# Side-chain variants of a minibinder against a sigma-70 region 4 protein

A surface that mixes hydrocarbon with charges of both signs poses a chemical problem: a binder must cover the nonpolar groups without leaving nearby polar ones deprived of both water and partners. The largely helical site considered here, on the RNA polymerase sigma-70 region 4 domain-containing protein from Ligilactobacillus, set aliphatic side chains and a methionine among glutamates and arginines. All structures and outcomes came from a model's prediction and assessment of the interface, and none was measured in a laboratory.

Target sequence: MTLTKHEKQICDNVRYFFKHDFERYSQLAELADLKSVRYDATNSSTNINRQEDKVIDASYYQEITDTVIEVVERIQDKRLKSVIKYRYFEHLSVWRISERMQYSESTIKQLINKALLLFAEMLAIITDIDLRKDDYIEKH

Starting minibinder, 73 residues: SPDEGLPPSERARRAELARLKAELAATYDRNLEARGPLQRDPGGPDAGYLRRRYARDEARVDYLFNRIEALSQ

The predicted pose of the binder on its target:
Amino acid sequence: MTLTKHEKQICDNVRYFFKHDFERYSQLAELADLKSVRYDATNSSTNINRQEDKVIDASYYQEITDTVIEVVERIQDKRLKSVIKYRYFEHLSVWRISERMQYSESTIKQLINKALLLFAEMLAIITDIDLRKDDYIEKH
Amino acid sequence: SPDEGLPPSERARRAELARLKAELAATYDRNLEARGPLQRDPGGPDAGYLRRRYARDEARVDYLFNRIEALSQ
């Protein structure tokens, strides 16, 4: 698969977001949670059965973190979902992912690129974070 | 213009995608609006209505994500 220049920039923006912005937001969300009553993120019979969070009005970082996870979990193509989770949630190398999924490293890199493009599109629909902007890295 | 020179079928696909994205944004916002009241007062007088609406909106959000993913290639 050959990416256009714009698609390559989107992929670079998403990689930057996961490495710098999402990691920072996740750490800040964890600190805010330690200062308040922990909300229950365990599985339940409804999506709304989370415990009340005493800092429910405070954590922009928690909302962003939850939304990123939700976007990834809603990816229907299981290959795209798996590679993005392995790469950015579990921090596995491309080589380790290729071993687990039984695809070449070249195929894993192509699947990651497709997943990043889809992620950027979905995130821009439901948040004000638009990773498709060419100047995203320069402004962050 | 991003649609200039595209085949009629590709213009139709982009138009449908735009409609789906607009509906997803609206439906997701509505679904998110129900989360706060249900978390604060899960036994409240509106909880039954909000849970039913949340379930419908959740299913619609899932559908819209899947359609957008499929059309995005």
């Amino acid at each position: 698969m050959t990416l256009t220049k714009h698609e390559k920039q989107i992929c670079d923006n998403v990689r930057y977001f996961f490495k710098h912005d999402f990691e920072r937001y996740s750490q800040l969300a964890e600190l805010a949670d330690l200062k308040s009553v922990r909300y229950d993120a365990t599985n339940s019979s409804t999506n709304i059965n989370r415990q009340e969070d005493k800092v429910i009005d405070a954590s922009y970082y928690q909302e962003i973190t939850d939304t990123v996870i939700e976007v990834v979990e809603r990816i229907q193509d299981k290959r795209l979902k798996s590679v993005i989770k392995y790469r950015y949630f579990e921090h596995l190398s491309v080589w380790r992912i290729s071993e687990r999924m039984q695809y070449s490293e070249s195929t894993i890199k192509q699947l990651i690129n497709k997943a990043l493009l889809l992620f950027a599109e979905m995130l821009a629909i439901i948040t004000d974070i638009d990773l498709r902007k060419d100047d995203y890295i320069e402004k962050h | 213009s991003p649609d200039e020179g595209l085949p009629p079928s590709e213009r139709a696909r982009r138009a449908e995608l735009a409609r789906l994205k607009a509906e997803l944004a609206a439906t997701y916002d509505r679904n998110l609006e129900a989360r706060g009241p249900l978390q604060r007062d899960p036994g409240g007088p509106d909880a039954g209505y909000l849970r039913r609406r949340y379930a419908r909106d959740e299913a619609r959000v899932d559908y819209l994500f899947n359609r957008i993913e499929a059309l995005s290639q």

Each variant was compared with its parent, the best design up to that point, and a mutation was carried forward only where stated.

## Leu32→Tyr

Leu32, in the binder's first helix, only grazed target Glu63. With tyrosine in its place, predicted affinity fell sharply. The variant could not be placed reliably on the target, and the loss of so light a contact did not explain why, although the ring may have been too bulky.

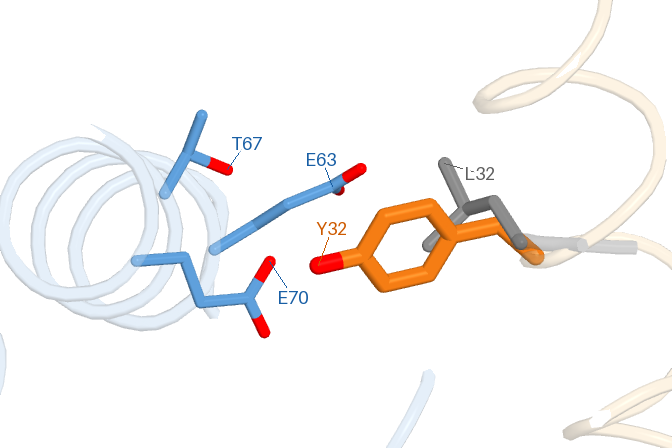
Leu32→Tyr overlaid on the parent's pose, with the old side chain in gray, the new one in orange and target Glu63, Thr67 and Glu70 in blue. These views use one predicted model apiece and draw its polar contacts as dashes; a bond that most other predictions lack is treated as absent in the text.

## Glu58→Tyr

In the binder's second helix, tyrosine replaced Glu58, which formed a salt bridge with target Arg74. The variant came out far behind in the prediction and had no dependable binding geometry. Either the lost charge pairing or the added bulk could have been responsible.

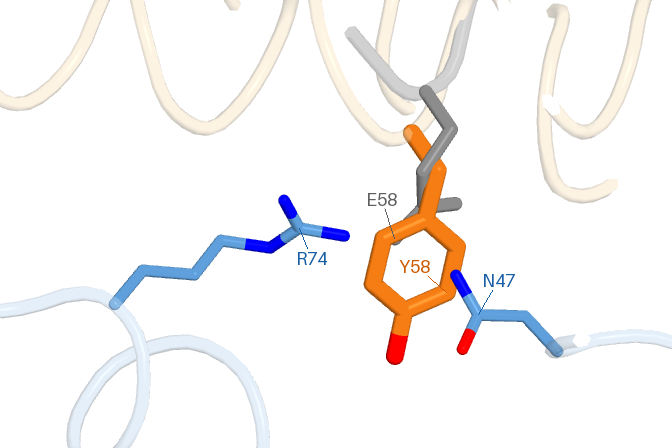
Glu58→Tyr on the parent's pose, with target Asn47 and Arg74.

## Arg40→Glu

This mutation reversed the charge of binder Arg40, a first-helix residue with no persistent target contact. The variant was predicted to bind much more weakly, and its position on the target was uncertain. Direct contacts offered no explanation, though a longer-range electrostatic effect was possible.

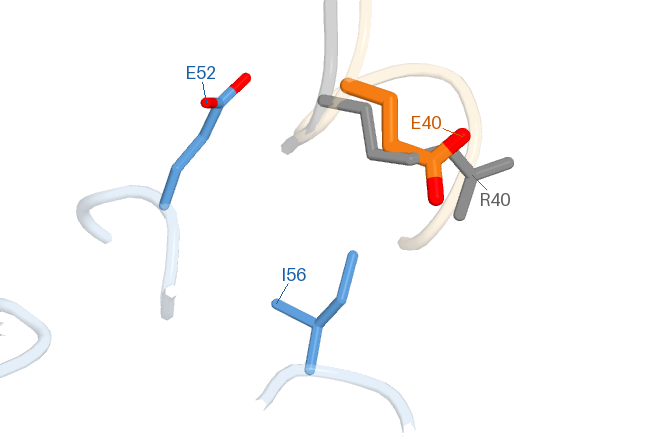
Arg40→Glu on the parent's pose, with target Glu52 and Ile56.

## Gln39→Trp

Neighbouring binder residue Gln39, also without a regular partner on the target, was changed to tryptophan. Predicted affinity fell steeply, and no well-defined complex emerged. The cause was unclear, but a position free of contacts need not have room for an indole ring.

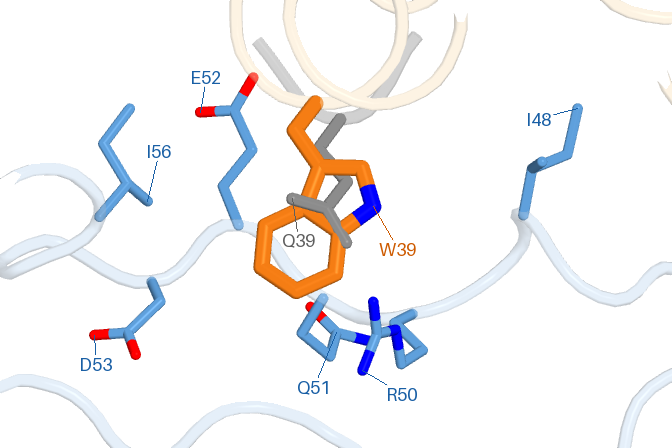
Gln39→Trp on the parent's pose, with target Ile48, Arg50, Gln51, Glu52, Asp53 and Ile56.

## Arg35→Tyr

Arg35 of the binder's first helix paired with target Glu70 while lying near the like charge of target Arg74. Substituting tyrosine put the variant far behind in the prediction, without a settled pose. The salt bridge was probably worth more than any relief from repulsion.

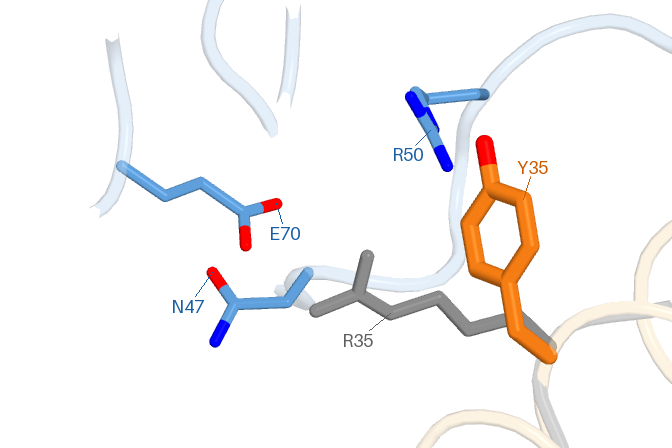
Arg35→Tyr on the parent's pose, with target Asn47, Arg50 and Glu70.

## Leu24→Asp

Aspartate was introduced at binder Leu24, a first-helix residue resting against target Ile125 and Ile126. Much weaker binding was predicted, and the model found no convincing arrangement of the chains. A carboxylate is costly to remove from water, and the isoleucines presumably offered nothing in return.

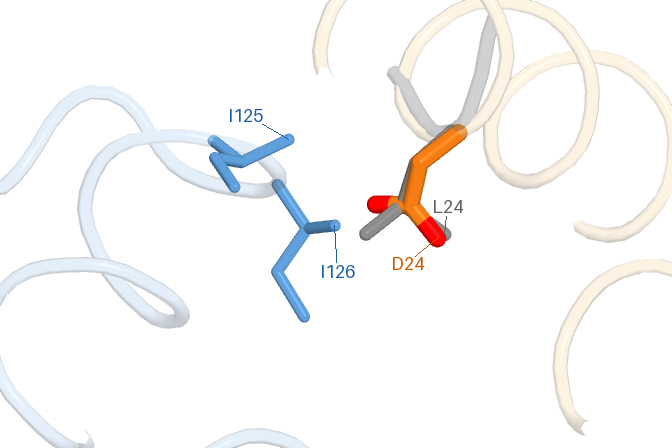
Leu24→Asp on the parent's pose, with target Ile125 and Ile126.

## Val61→Tyr

Val61, in the binder's second helix, lay against target Arg74 and was enlarged to tyrosine. A large fall in predicted affinity followed, leaving the pose unresolved. Aromatic rings can stack on arginine, but this one may not have fitted the space that valine occupied.

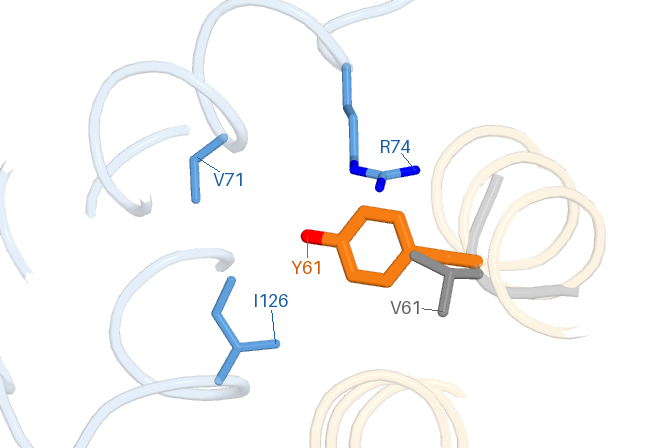
Val61→Tyr on the parent's pose, with target Val71, Arg74 and Ile126.

## Asn66→Ala

Binder Asn66, in the second helix, both touched and hydrogen-bonded to target Gln76. Trimmed to alanine, it gave a variant that came out far ahead in the prediction and became the parent. Ala66 kept the contact with Gln76 without the hydrogen bond, and binder Ile68 gained packing against target Ile125. Alanine favours helices more than asparagine does, and exposed hydrogen bonds often contribute little, so a steadier or more closely seated helix was a plausible cause.

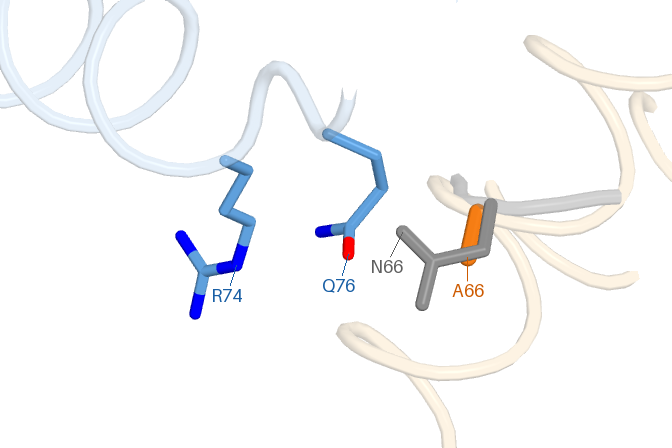
Asn66→Ala with target Arg74 and Gln76.

## Lys21→Glu

Lys21, in the binder's first helix, lay along target Glu121 and Ile125, forming a salt bridge with the glutamate while sitting close to target Arg132. On mutation to glutamate, predicted affinity fell greatly. No reliable complex was obtained. Repulsion from Glu121 probably outweighed any attraction to Arg132.

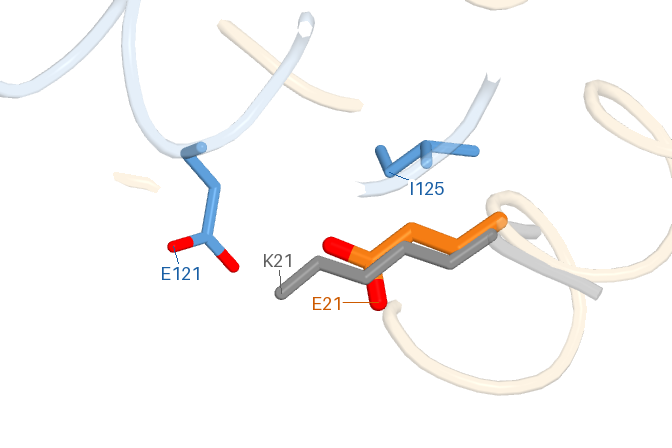
Lys21→Glu on the parent's pose, with target Glu121 and Ile125.

## Leu24→Val

Here binder Leu24, the partner of target Ile125 and Ile126, was exchanged for valine. The variant was predicted to bind far more weakly and could not be positioned with confidence. Together with the aspartate result, this suggested a need for leucine's reach and shape as well as its hydrophobicity.

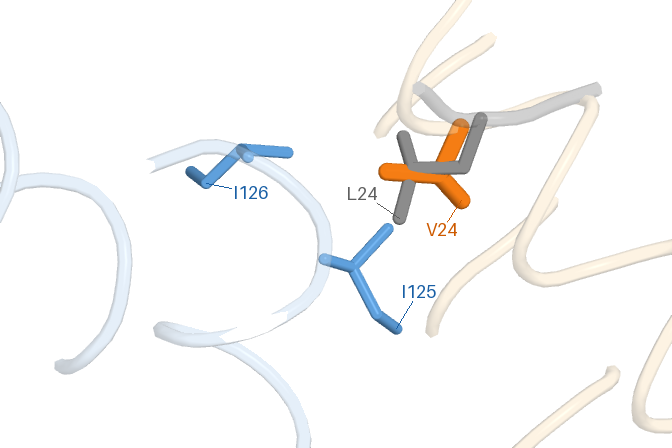
Leu24→Val on the parent's pose, with target Ile125 and Ile126.

## Glu69→Asp

Glu69, in the binder's second helix, nestled against target Ile75, Gln76 and Leu118 and hydrogen-bonded to the loop backbone at Gln76 and Asp77. Shortening it to aspartate left the variant far behind in the prediction, with an uncertain pose. The charge was unchanged, so the carboxylate probably needed the extra methylene to reach the loop.

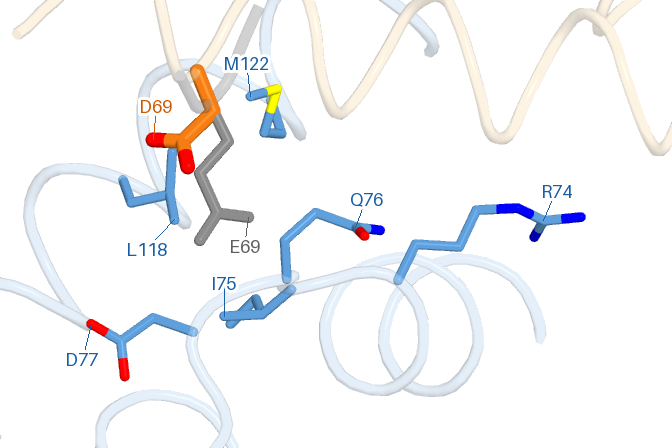
Glu69→Asp with target Arg74, Ile75, Gln76, Asp77, Leu118 and Met122.

## Glu69→Ser

The same loop-contacting glutamate of the binder was replaced by serine. Predicted affinity fell by a wide margin. Ser69 merely brushed target Leu118 and Met122, and the backbone hydrogen bonds were gone. Like aspartate, serine appeared too short to span the gap.

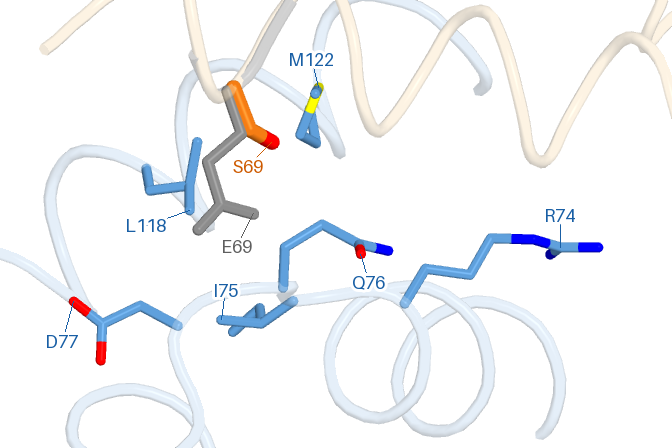
Glu69→Ser with target Arg74, Ile75, Gln76, Asp77, Leu118 and Met122.

## Gly36→Arg

Arginine replaced Gly36, which sat in the binder's first helix without consistently touching the target. The variant was predicted to bind more tightly and became the parent, retaining Ala66. Arg36 formed a salt bridge with target Glu63. That pairing likely contributed, and removing a flexible glycine may also have steadied the helix.

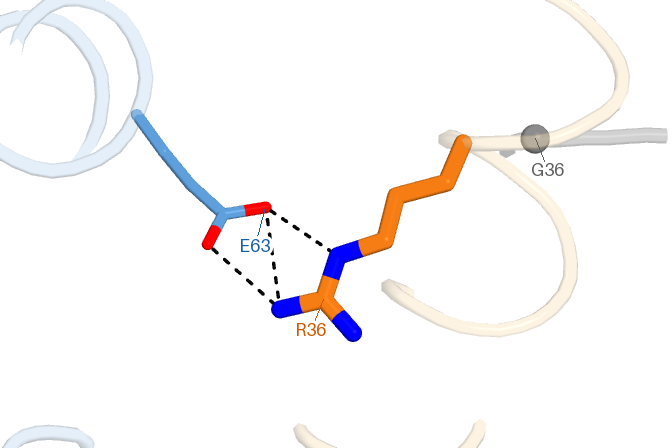
Gly36→Arg with target Glu63.

## Tyr28→His

In this parent, Tyr28 of the binder's first helix hydrogen-bonded to target Thr67 and Glu70 and leaned on target Ile126. The histidine variant came out far behind in the prediction. His28 still met Ile126 but lacked the hydrogen bonds, and binder Phe65 lost its own contact with Ile126. The smaller ring apparently could not link the polar and nonpolar parts of the site.

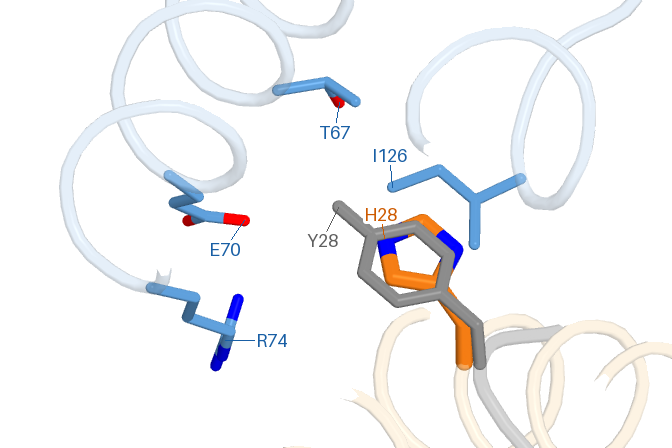
Tyr28→His with target Thr67, Glu70, Arg74 and Ile126.

## Phe65→Leu

Phe65, in the binder's second helix, was seated among target Val71, Arg74, Met122 and Ile126. Changing it to leucine led to a prediction of much weaker binding, with no trustworthy pose. Although still hydrophobic, leucine probably could not cover the surface spanned by the flat ring.

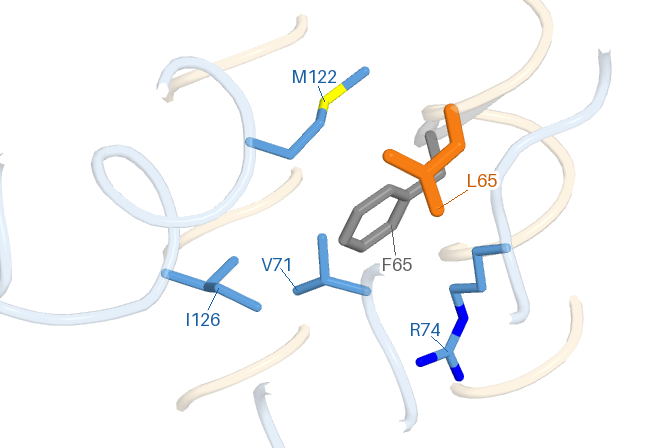
Phe65→Leu on the parent's pose, with target Val71, Arg74, Met122 and Ile126.

## Asn31→Tyr

Binder Asn31, a first-helix residue lacking any lasting target contact, was mutated to tyrosine. Predicted affinity rose, and the mutation joined Ala66 and Arg36 in the parent. Tyr31 hydrogen-bonded to target Glu70 and Arg74. Meanwhile, binder Tyr28 exchanged its hydrogen bond to target Thr67 for packing, and binder Glu58 lost its salt bridge with Arg74. The bonds within reach of the longer side chain seemed to outweigh these losses.

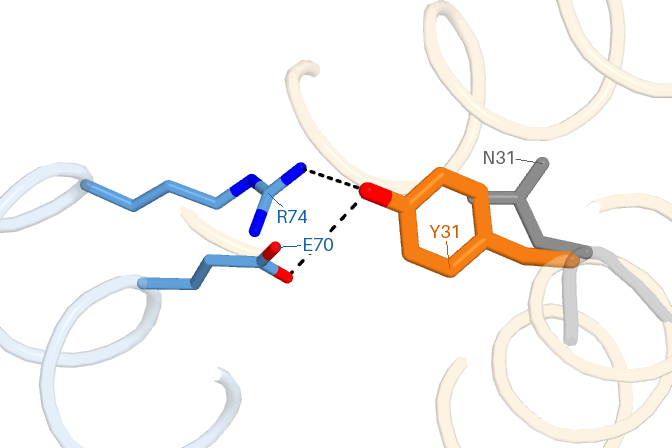
Asn31→Tyr with target Glu70 and Arg74.

## Arg36→Glu

Binder Arg36, which paired with target Glu63, was switched to glutamate. This variant came out behind in the prediction, and Glu36 made no sustained contact with the target. Since glutamate also suits helices better than glycine, the result suggested that arginine's advantage lay at least partly in its charge.

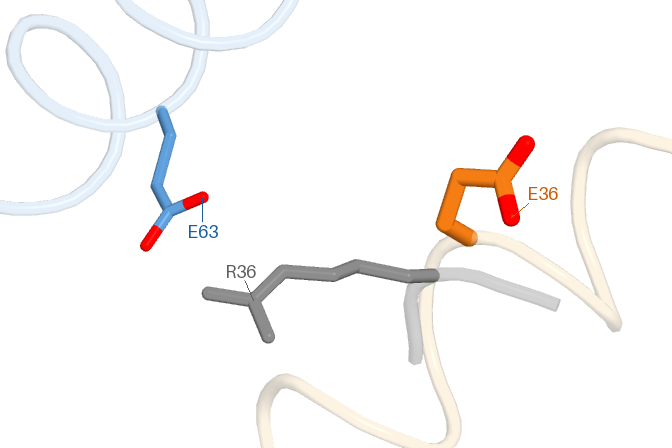
Arg36→Glu with target Glu63.

## The resulting design and the preferences of the site

The best design of the series combined Asn31→Tyr, Gly36→Arg and Asn66→Ala. It came out far ahead of the starting minibinder in the prediction, with a confidently modelled interface.

Final sequence: SPDEGLPPSERARRAELARLKAELAATYDRYLEARRPLQRDPGGPDAGYLRRRYARDEARVDYLFARIEALSQ

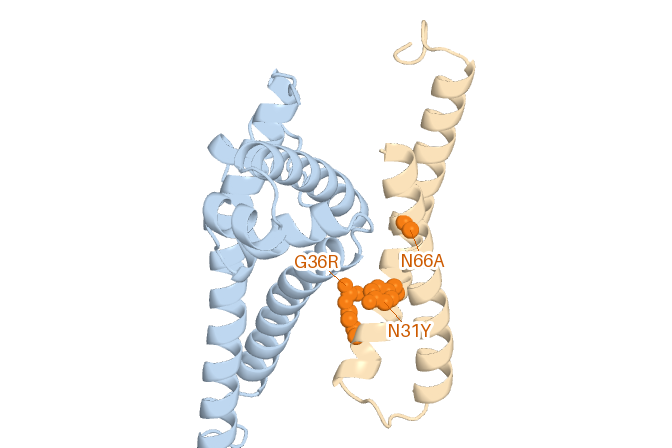
The whole final complex, with the target in pale blue, the binder in pale orange and the side chains that differ from the start as orange spheres.

The predictions favoured a closely fitted nonpolar centre, with binder Leu24 against target Ile125 and Ile126, and the ring of binder Phe65 across target Val71, Arg74, Met122 and Ile126. Binder Ile68 extended this patch, though it was never varied.

Around that centre, they favoured polar side chains long enough to reach specific partners. Binder Glu69 engaged the target's loop backbone, Tyr28 and Tyr31 hydrogen-bonded to target Glu70, and Tyr31 also reached target Arg74. Positive residues at binder positions 21, 35 and 36 matched target Glu121, Glu70 and Glu63, respectively, while binder Asp62, also unvaried, paired with Arg74. At binder position 66, a small, helix-forming alanine was preferred to a hydrogen-bonding asparagine.

The changes to avoid in the binder, according to the predictions, were shorter side chains at positions 24, 28, 65 and 69, glutamate at 21, 36 and 40, and large aromatic residues at 32, 35, 39, 58 and 61. Tyrosine was a favourable addition only at position 31, where it replaced a residue without steady contacts and found hydrogen-bonding partners of its own.